# Tailoring a Nanobody to an Acyl-CoA Synthetase Surface

The target is an acyl-CoA synthetase from Actinomycetes, possibly a single domain of it, and the binder is a nanobody. Residues are numbered sequentially along each chain as shown.

Target sequence: MASREVEDAVYTHPDVAEVAVIGTPDDKWIEAITAVVVLREDAAGVTPDGLIAHVKERIAPFKVPKQVVFVDELPRNQSGKLLKRELRATL

Starting nanobody: DVQLVESGGGLVQPGGSLRLSCAASESLDSFRAMAWYRQGPGEQRELVAVILGESRTKYADSVKGRFTISRDNAKNMVYLLMSNLRPEDTAVYYCNRLFKGPWGQGTQVTVSS

Folding the sequences together gives this model.
Amino acid sequence: MASREVEDAVYTHPDVAEVAVIGTPDDKWIEAITAVVVLREDAAGVTPDGLIAHVKERIAPFKVPKQVVFVDELPRNQSGKLLKRELRATL
Amino acid sequence: DVQLVESGGGLVQPGGSLRLSCAASESLDSFRAMAWYRQGPGEQRELVAVILGESRTKYADSVKGRFTISRDNAKNMVYLLMSNLRPEDTAVYYCNRLFKGPWGQGTQVTVSS
């Protein structure tokens, strides 16, 4: 999974404050691309499908997330490092 | 800023049930993911249940099939329905947005024979 490239594509959306891309279990695919997104506080009207459509215009089709999940904050340790294991375990 | 107040805890016998409530000071419509956590005596706080958006739920393996998280945005409430309680479920239970601190006072659940 090319998570940095997918994350960069998601970051091009003006309402995205933070993103983490992880693989999640899927019945059809061994792993489905999932973008976990924190929106800016002033964001309005942003939907998972709308963000997927935004990414589709900017990246190869097979790299487009199968789903987008919105959260209010991403899990980080005290040094600020993103804890993707915690995201995978929770989602 | 945002206040979340937990209630509904108490002393119950093993096999019993409780419904915990979490009242929000602001509209839940703006909160993307809500969670219940718990901390037992001498233990680290652990995630118990998550509700993503309106209805997508996830549970810790230790409570799966026994606990149900739900939200009622009209009442600004998040709930945790706990059934078939075990002594291991004894803890202070906290409600918050997923991955967010700081923590409120919580509500004590004690399961004792």

Every structure and every binding outcome described here is computed, not measured in a laboratory.

## L98N and F99I

The first variant changes two neighbours in CDR3, L98N and F99I, and is predicted to be badly damaging. In the starting design, the binder's Leu98 packs against target Thr90, while its Phe99 fills a pocket lined by target Glu73, Pro75, Glu86, Leu87 and Thr90. The variant has no reliably predicted placement, so its new contacts cannot be read. A likely reason is the loss of nonpolar and aromatic surface, though the pair does not show which mutation matters more. The starting nanobody remains the working design.

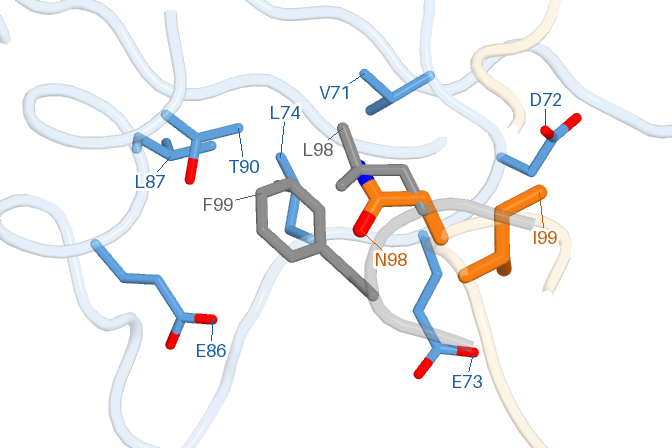
Close-up of L98N and F99I laid onto the earlier design's pose, with the old side chains gray, the new ones orange and target residues including Glu86, Leu87 and Thr90 blue. These views use one predicted model apiece and draw its polar contacts as dashes; the text counts only contacts that most of the models share.

## R32M and R56L

This variant combines R32M in CDR1 with R56L in CDR2, and its predicted binding is stronger. Arg32 of the binder packs on target Phe70, Val71 and Asp72, and its backbone hydrogen-bonds to Asp72; Met32 keeps the packing on Val71 and Asp72. Arg56 gives up a hydrogen bond to target Gln67, and Leu56 only grazes that residue. Elsewhere, the binder's Phe31 now packs on target Thr47, Pro48 and Phe70. The added nonpolar contact may outweigh the lost polar ones, but the two mutations are not separated. Both enter the working design.

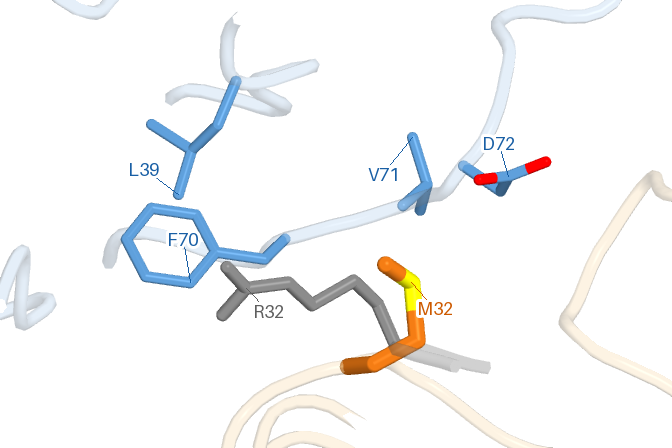
Close-up of R32M beside target residues Leu39, Phe70, Val71 and Asp72.

## F31T and F99D

Here F31T alters CDR1 and F99D alters CDR3; the variant scores far below the working design. Phe31 had been packing on target Thr47, Pro48 and Phe70, and Phe99 on target Val71, Pro75, Leu87 and Thr90. Neither replacement has a dependable modelled position. Asp99 would bring a negative charge to a largely nonpolar pocket, which probably hurts, while the share due to Thr31 stays unknown. Neither mutation is kept.

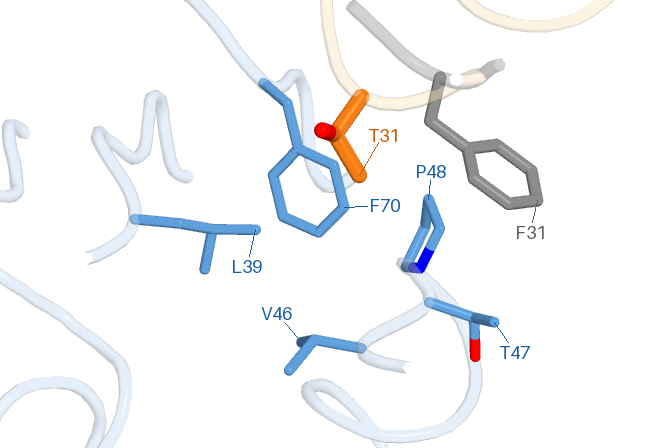
Close-up of F31T laid onto the earlier design's pose, near target residues Val46, Thr47, Pro48 and Phe70.

## A33M and K58G

With A33M in CDR1 and K58G in CDR2, predicted binding is much weaker. Ala33 of the binder shares a backbone-to-backbone hydrogen bond with target Phe70; Met33 packs on target Val71 instead. Lys58 packs on target Leu91 and its side chain hydrogen-bonds to that residue's backbone, whereas Gly58 has no side chain to do either. The whole binder also shifts, and Phe31 leaves target Thr47 and Pro48. Bulk at 33 and the missing side chain at 58 are both plausible causes. The working design does not change.

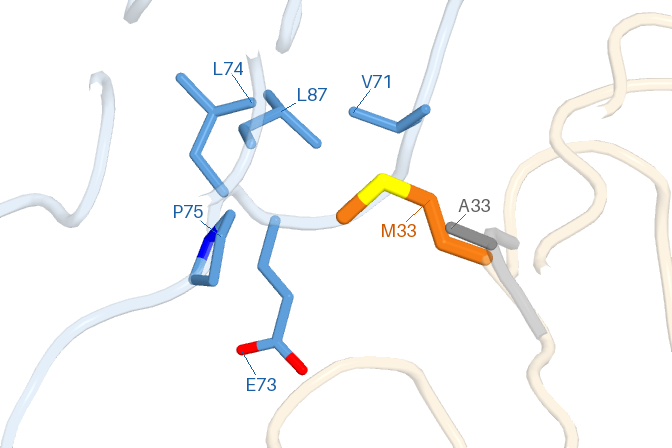
Close-up of A33M, with the old binder laid onto the new pose, near target residues Val71, Pro75 and Leu87.

## D29Y and A33L

This CDR1 variant carries D29Y and A33L, and it is predicted to be severely damaging. Asp29 of the binder makes only marginal contact with target Leu39 and Phe70, so little is given up there. Ala33 holds the backbone hydrogen bond to target Phe70. No trustworthy pose emerges for the variant; the larger side chain at 33 may crowd a close approach, but Tyr29 could contribute too. Asp29 and Ala33 both stay.

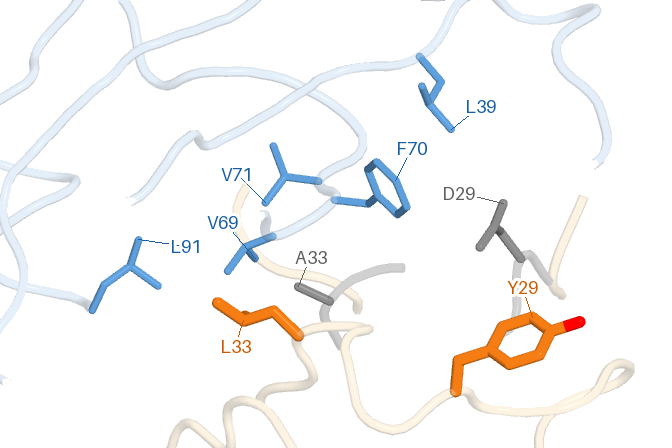
Close-up of D29Y and A33L near target residues Leu39, Phe70, Val71 and Leu91.

## M32K and S55T

M32K in CDR1 is paired with S55T in CDR2, and the result is predicted to be tolerated, with no real change in binding. Lys32 packs on target Phe70, Val71 and Asp72, and its backbone hydrogen-bonds to Asp72. At the same time, the binder's Phe31 loses its packing on target Thr47, Pro48 and Phe70, while its Lys100 gains a salt bridge with target Glu73. Position 55 has no steady target contact in either form. Gains and losses appear to balance, and the working design keeps Met32 and Ser55.

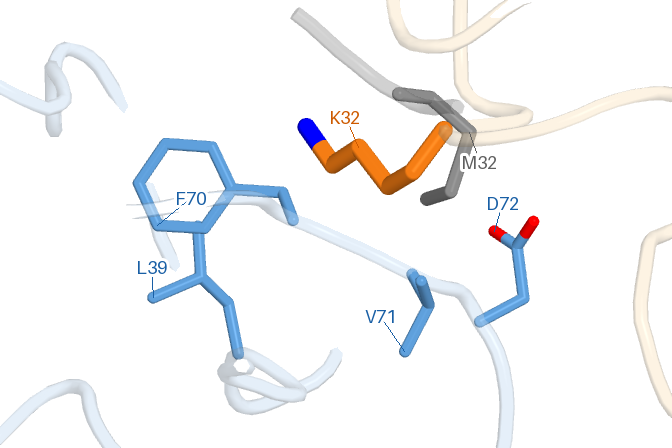
Close-up of M32K near target residues Leu39, Phe70, Val71 and Asp72.

## L52W, F99Q and K100R

Three mutations, L52W in CDR2 with F99Q and K100R in CDR3, together give much weaker predicted binding. Leu52 of the binder packs on target Leu91, Phe99 sits in its pocket, and Lys100 forms a salt bridge with target Asp72. The model finds no firm placement for the replacements. Gln99 is polar where the surroundings are mostly nonpolar, a reasonable suspect; Arg100 at least preserves the positive charge. The effect of Trp52 cannot be isolated, and all three mutations are dropped.

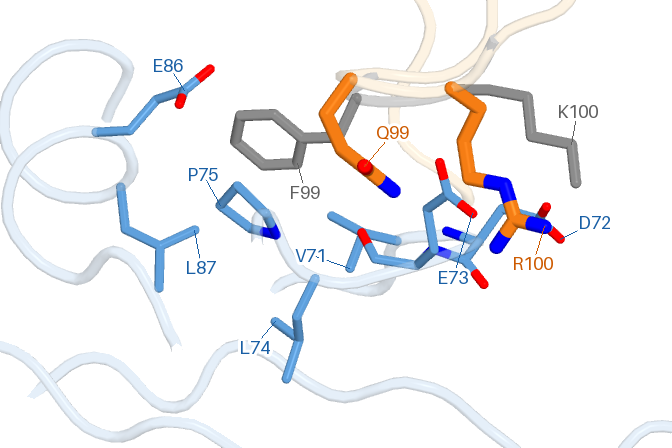
Close-up of F99Q and K100R laid onto the earlier design's pose, near target residues Asp72, Glu73, Pro75 and Leu87.

## F31K, V50L and L98H

This variant joins F31K in CDR1, V50L in CDR2 and L98H in CDR3, and it scores far below the working design. Phe31 packs on target Thr47, Pro48 and Phe70, Leu98 packs on target Thr90, and Val50 just reaches Thr90. The new arrangement is not predicted with confidence. Two nonpolar side chains give way to more polar ones, which may explain the loss, but no single mutation can be blamed. The earlier residues are retained.

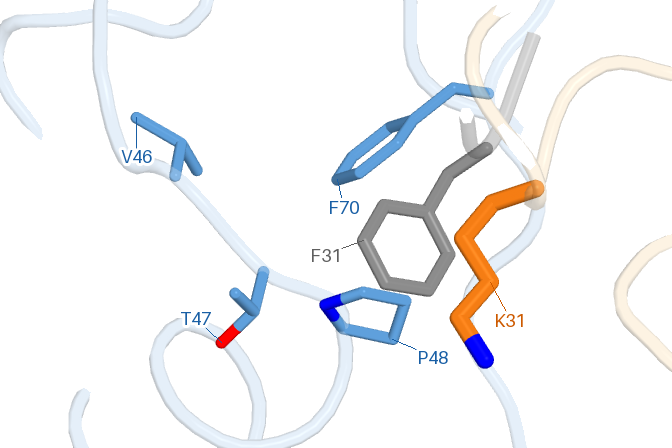
Close-up of F31K near target residues Val46, Thr47, Pro48 and Phe70.

## L52E and F99S

L52E in CDR2 and F99S in CDR3 are together predicted to be highly damaging. Leu52 offers nonpolar contact to target Leu91, and Phe99 does the same for target Val71, Pro75, Leu87 and Thr90. Glu52 introduces charge and Ser99 is small and polar, so both probably sacrifice nonpolar packing. The modelled pose is too uncertain to show what replaces it. The working design carries on with Leu52 and Phe99.

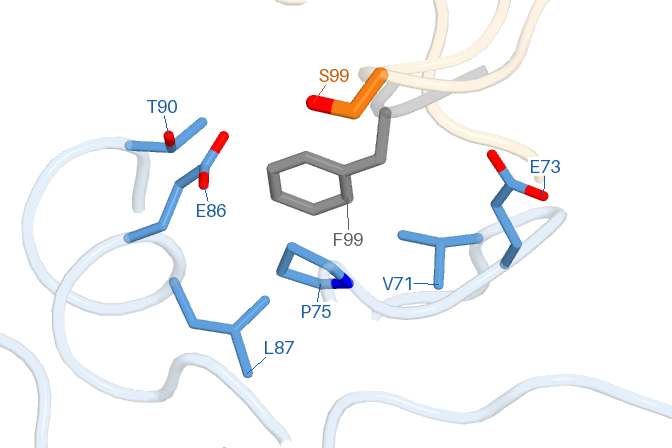
Close-up of F99S laid onto the earlier design's pose, near target residues Val71, Pro75, Leu87 and Thr90.

## L56G, R97F and F99L

Now L56G in CDR2 is combined with R97F and F99L in CDR3, and predicted binding is again much weaker. Leu56 touches target Gln67 only lightly. Arg97 packs on target Asp72 and forms a salt bridge with it, an attraction that uncharged Phe97 cannot supply. Leu99 remains nonpolar but lacks the aromatic ring of Phe99. Either CDR3 change could be responsible, and no settled pose is available to decide between them. None of the three is adopted.

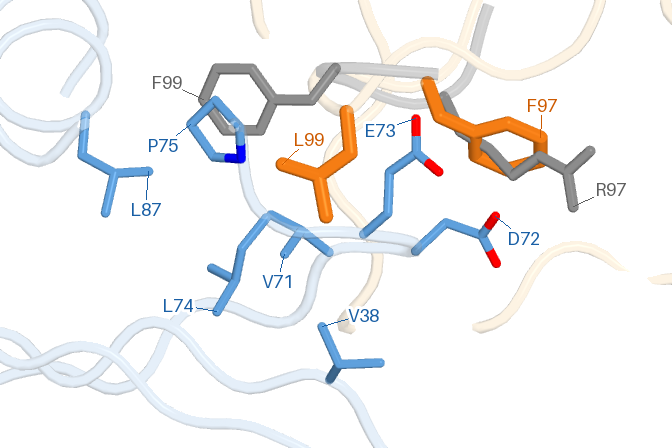
Close-up of R97F and F99L laid onto the earlier design's pose, near target residues Val71, Asp72, Pro75 and Leu87.

## S30R and M32K

S30R and M32K, both in CDR1, are predicted to leave binding about level with the working design. Arg30 makes only slight contact with target Glu41 and Asp72, where Ser30 had no steady contact. Lys32 again packs on target Phe70, Val71 and Asp72 with a backbone hydrogen bond to Asp72, and the binder's Phe31 again loses its packing. The extra positive charge at 30 seems to find no strong partner. Ser30 and Met32 remain in place.

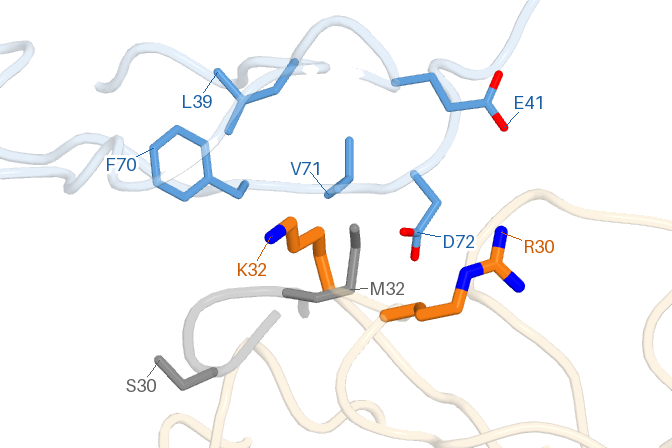
Close-up of S30R and M32K near target residues Leu39, Glu41, Phe70 and Asp72.

## D29M, M32L and F99T

With D29M and M32L in CDR1 and F99T in CDR3, the variant is predicted to bind far more weakly. Asp29 has little contact to lose, and Leu32 is still nonpolar like Met32. Thr99 is smaller than Phe99 and has no ring to fill the pocket around target Val71, Pro75, Leu87 and Thr90, which makes it the likeliest problem. That remains an inference, since the variant has no well-defined pose. The working design is untouched.

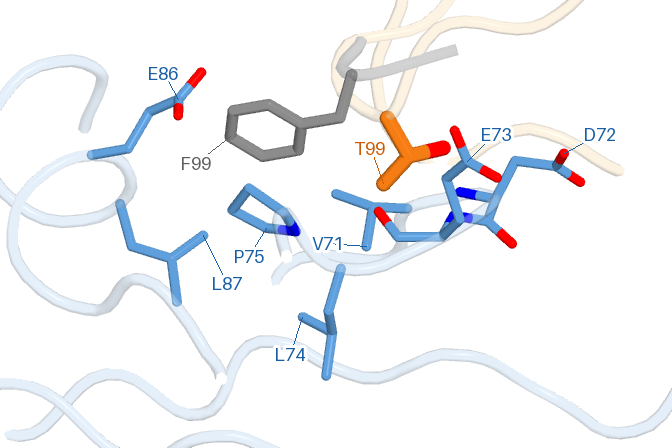
Close-up of F99T laid onto the earlier design's pose, near target residues Val71, Pro75, Glu86 and Leu87.

## F31V, A33S and K58N

F31V and A33S in CDR1, with K58N in CDR2, are together predicted to weaken binding greatly. Val31 keeps packing on target Phe70 but loses Thr47 and Pro48. Ser33 preserves the backbone hydrogen bond to Phe70 and adds one from its side chain to the same residue's backbone. Asn58 hydrogen-bonds to the backbones of target Thr90 and Leu91 but gives up packing on Leu91. Smaller nonpolar contact may contribute, yet the contacts do not fully explain so large a loss. The three original residues stay.

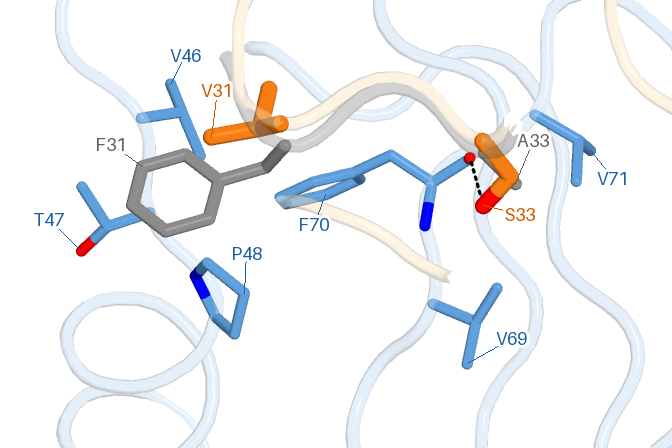
Close-up of F31V and A33S near target residues Thr47, Pro48, Phe70 and Val71.

## M32E and F99W

M32E in CDR1 and F99W in CDR3 form a variant that scores far below the working design. Glu32 still packs on target Val71 and Asp72 and its side chain hydrogen-bonds to the backbone of Asp72, but it places like charges close together. Trp99 touches more of the target than Phe99 does, adding Val36, Glu86 and Leu91. Repulsion at Asp72 is one probable cause; more contact at 99 evidently does not rescue the variant. Neither mutation is carried forward.

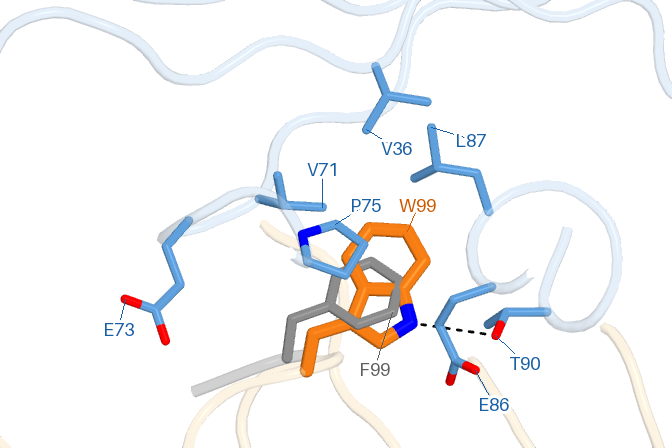
Close-up of F99W near target residues Val36, Val71, Leu87 and Thr90.

## F31R, M32K and L52F

This variant brings together F31R and M32K in CDR1 and L52F in CDR2, and it is predicted to be advantageous. Arg31 packs on target Leu39 and Phe70, and its side chain hydrogen-bonds to the backbones of Ala43 and Val46. Lys32 forms a salt bridge with target Asp72. Phe52 packs on Val69 as well as Leu91. Because M32K brought no clear change in its two earlier pairings, the gain more likely involves Arg31, Phe52 or both. All three mutations join the working design.

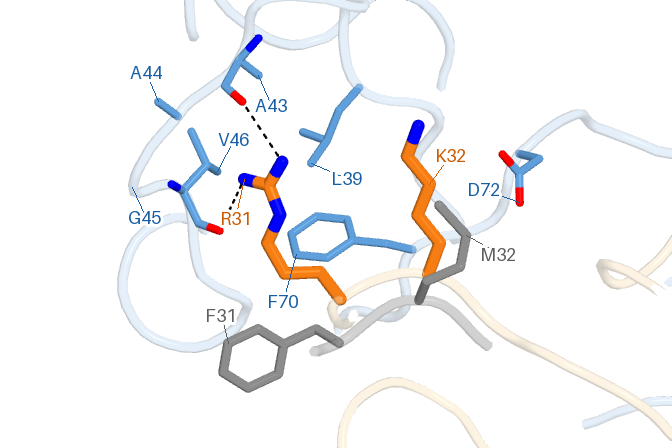
Close-up of F31R and M32K near target residues Ala43, Val46, Phe70 and Asp72.

## K32M and K100T

K32M in CDR1 returns methionine to position 32, while K100T alters CDR3; predicted binding is stronger. Lys32 gives up its salt bridge with target Asp72, but Met32 packs on Leu39, Phe70, Val71 and Asp72. Lys100 loses a salt bridge with target Glu73, leaving Thr100 in faint contact with Asp72 and Glu73. Broader nonpolar packing at 32 may compensate for the lost charge pairs, though the separate effect of Thr100 is unknown. Both mutations are kept.

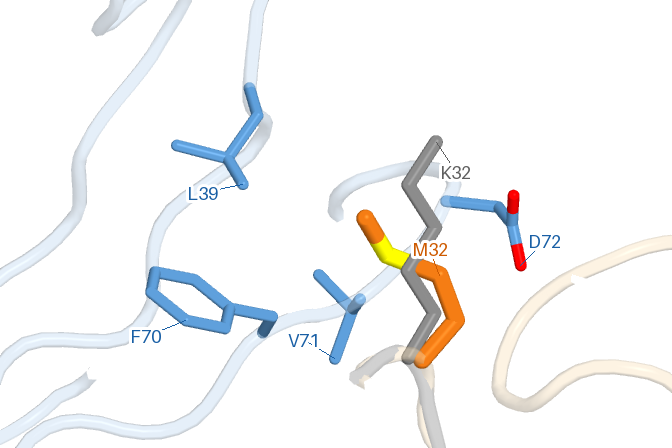
Close-up of K32M near target residues Leu39, Phe70, Val71 and Asp72.

## The final design

This last variant is the best design overall, and its predicted binding is far stronger than that of the starting nanobody. It carries F31R, R32M, L52F, R56L and K100T.

Final nanobody: DVQLVESGGGLVQPGGSLRLSCAASESLDSRMAMAWYRQGPGEQRELVAVIFGESLTKYADSVKGRFTISRDNAKNMVYLLMSNLRPEDTAVYYCNRLFTGPWGQGTQVTVSS

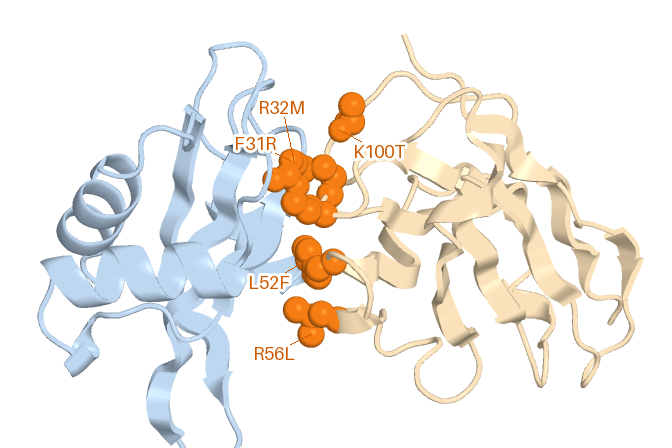
The whole final complex, with the target pale blue, the binder pale orange and the side chains that differ from the start shown as orange spheres.

## What this target wants from a binder

The predictions favor phenylalanine at position 99, set among target Val71, Pro75, Glu86, Leu87 and Thr90. Every replacement tried there, whether polar, charged, smaller or larger, accompanies a large loss, although always alongside other mutations. Beside it, nonpolar Leu98 on Thr90 and positive Arg97 by Asp72 look worth keeping, with the same reservation.

In CDR1, arginine at 31 suits the exposed backbone of Ala43 and Val46 while still packing on Phe70. Lysine at 31 does poorly in different company, so positive charge alone is no guarantee. Position 32 accepts methionine or lysine, with methionine in the best design; glutamate near Asp72 is best avoided. Ala33 is safest left small, and even serine appears in a losing combination.

In CDR2, phenylalanine at 52 suits the nonpolar surface of Val69 and Leu91, while glutamate and tryptophan there appear only in failed combinations. Lys58 is prudent to retain near Leu91, and leucine is acceptable at 56. Salt bridges from position 100 seem dispensable in the final setting. Overall, the predictions favor a well-fitted nonpolar core, with polar groups placed where the target offers a specific partner.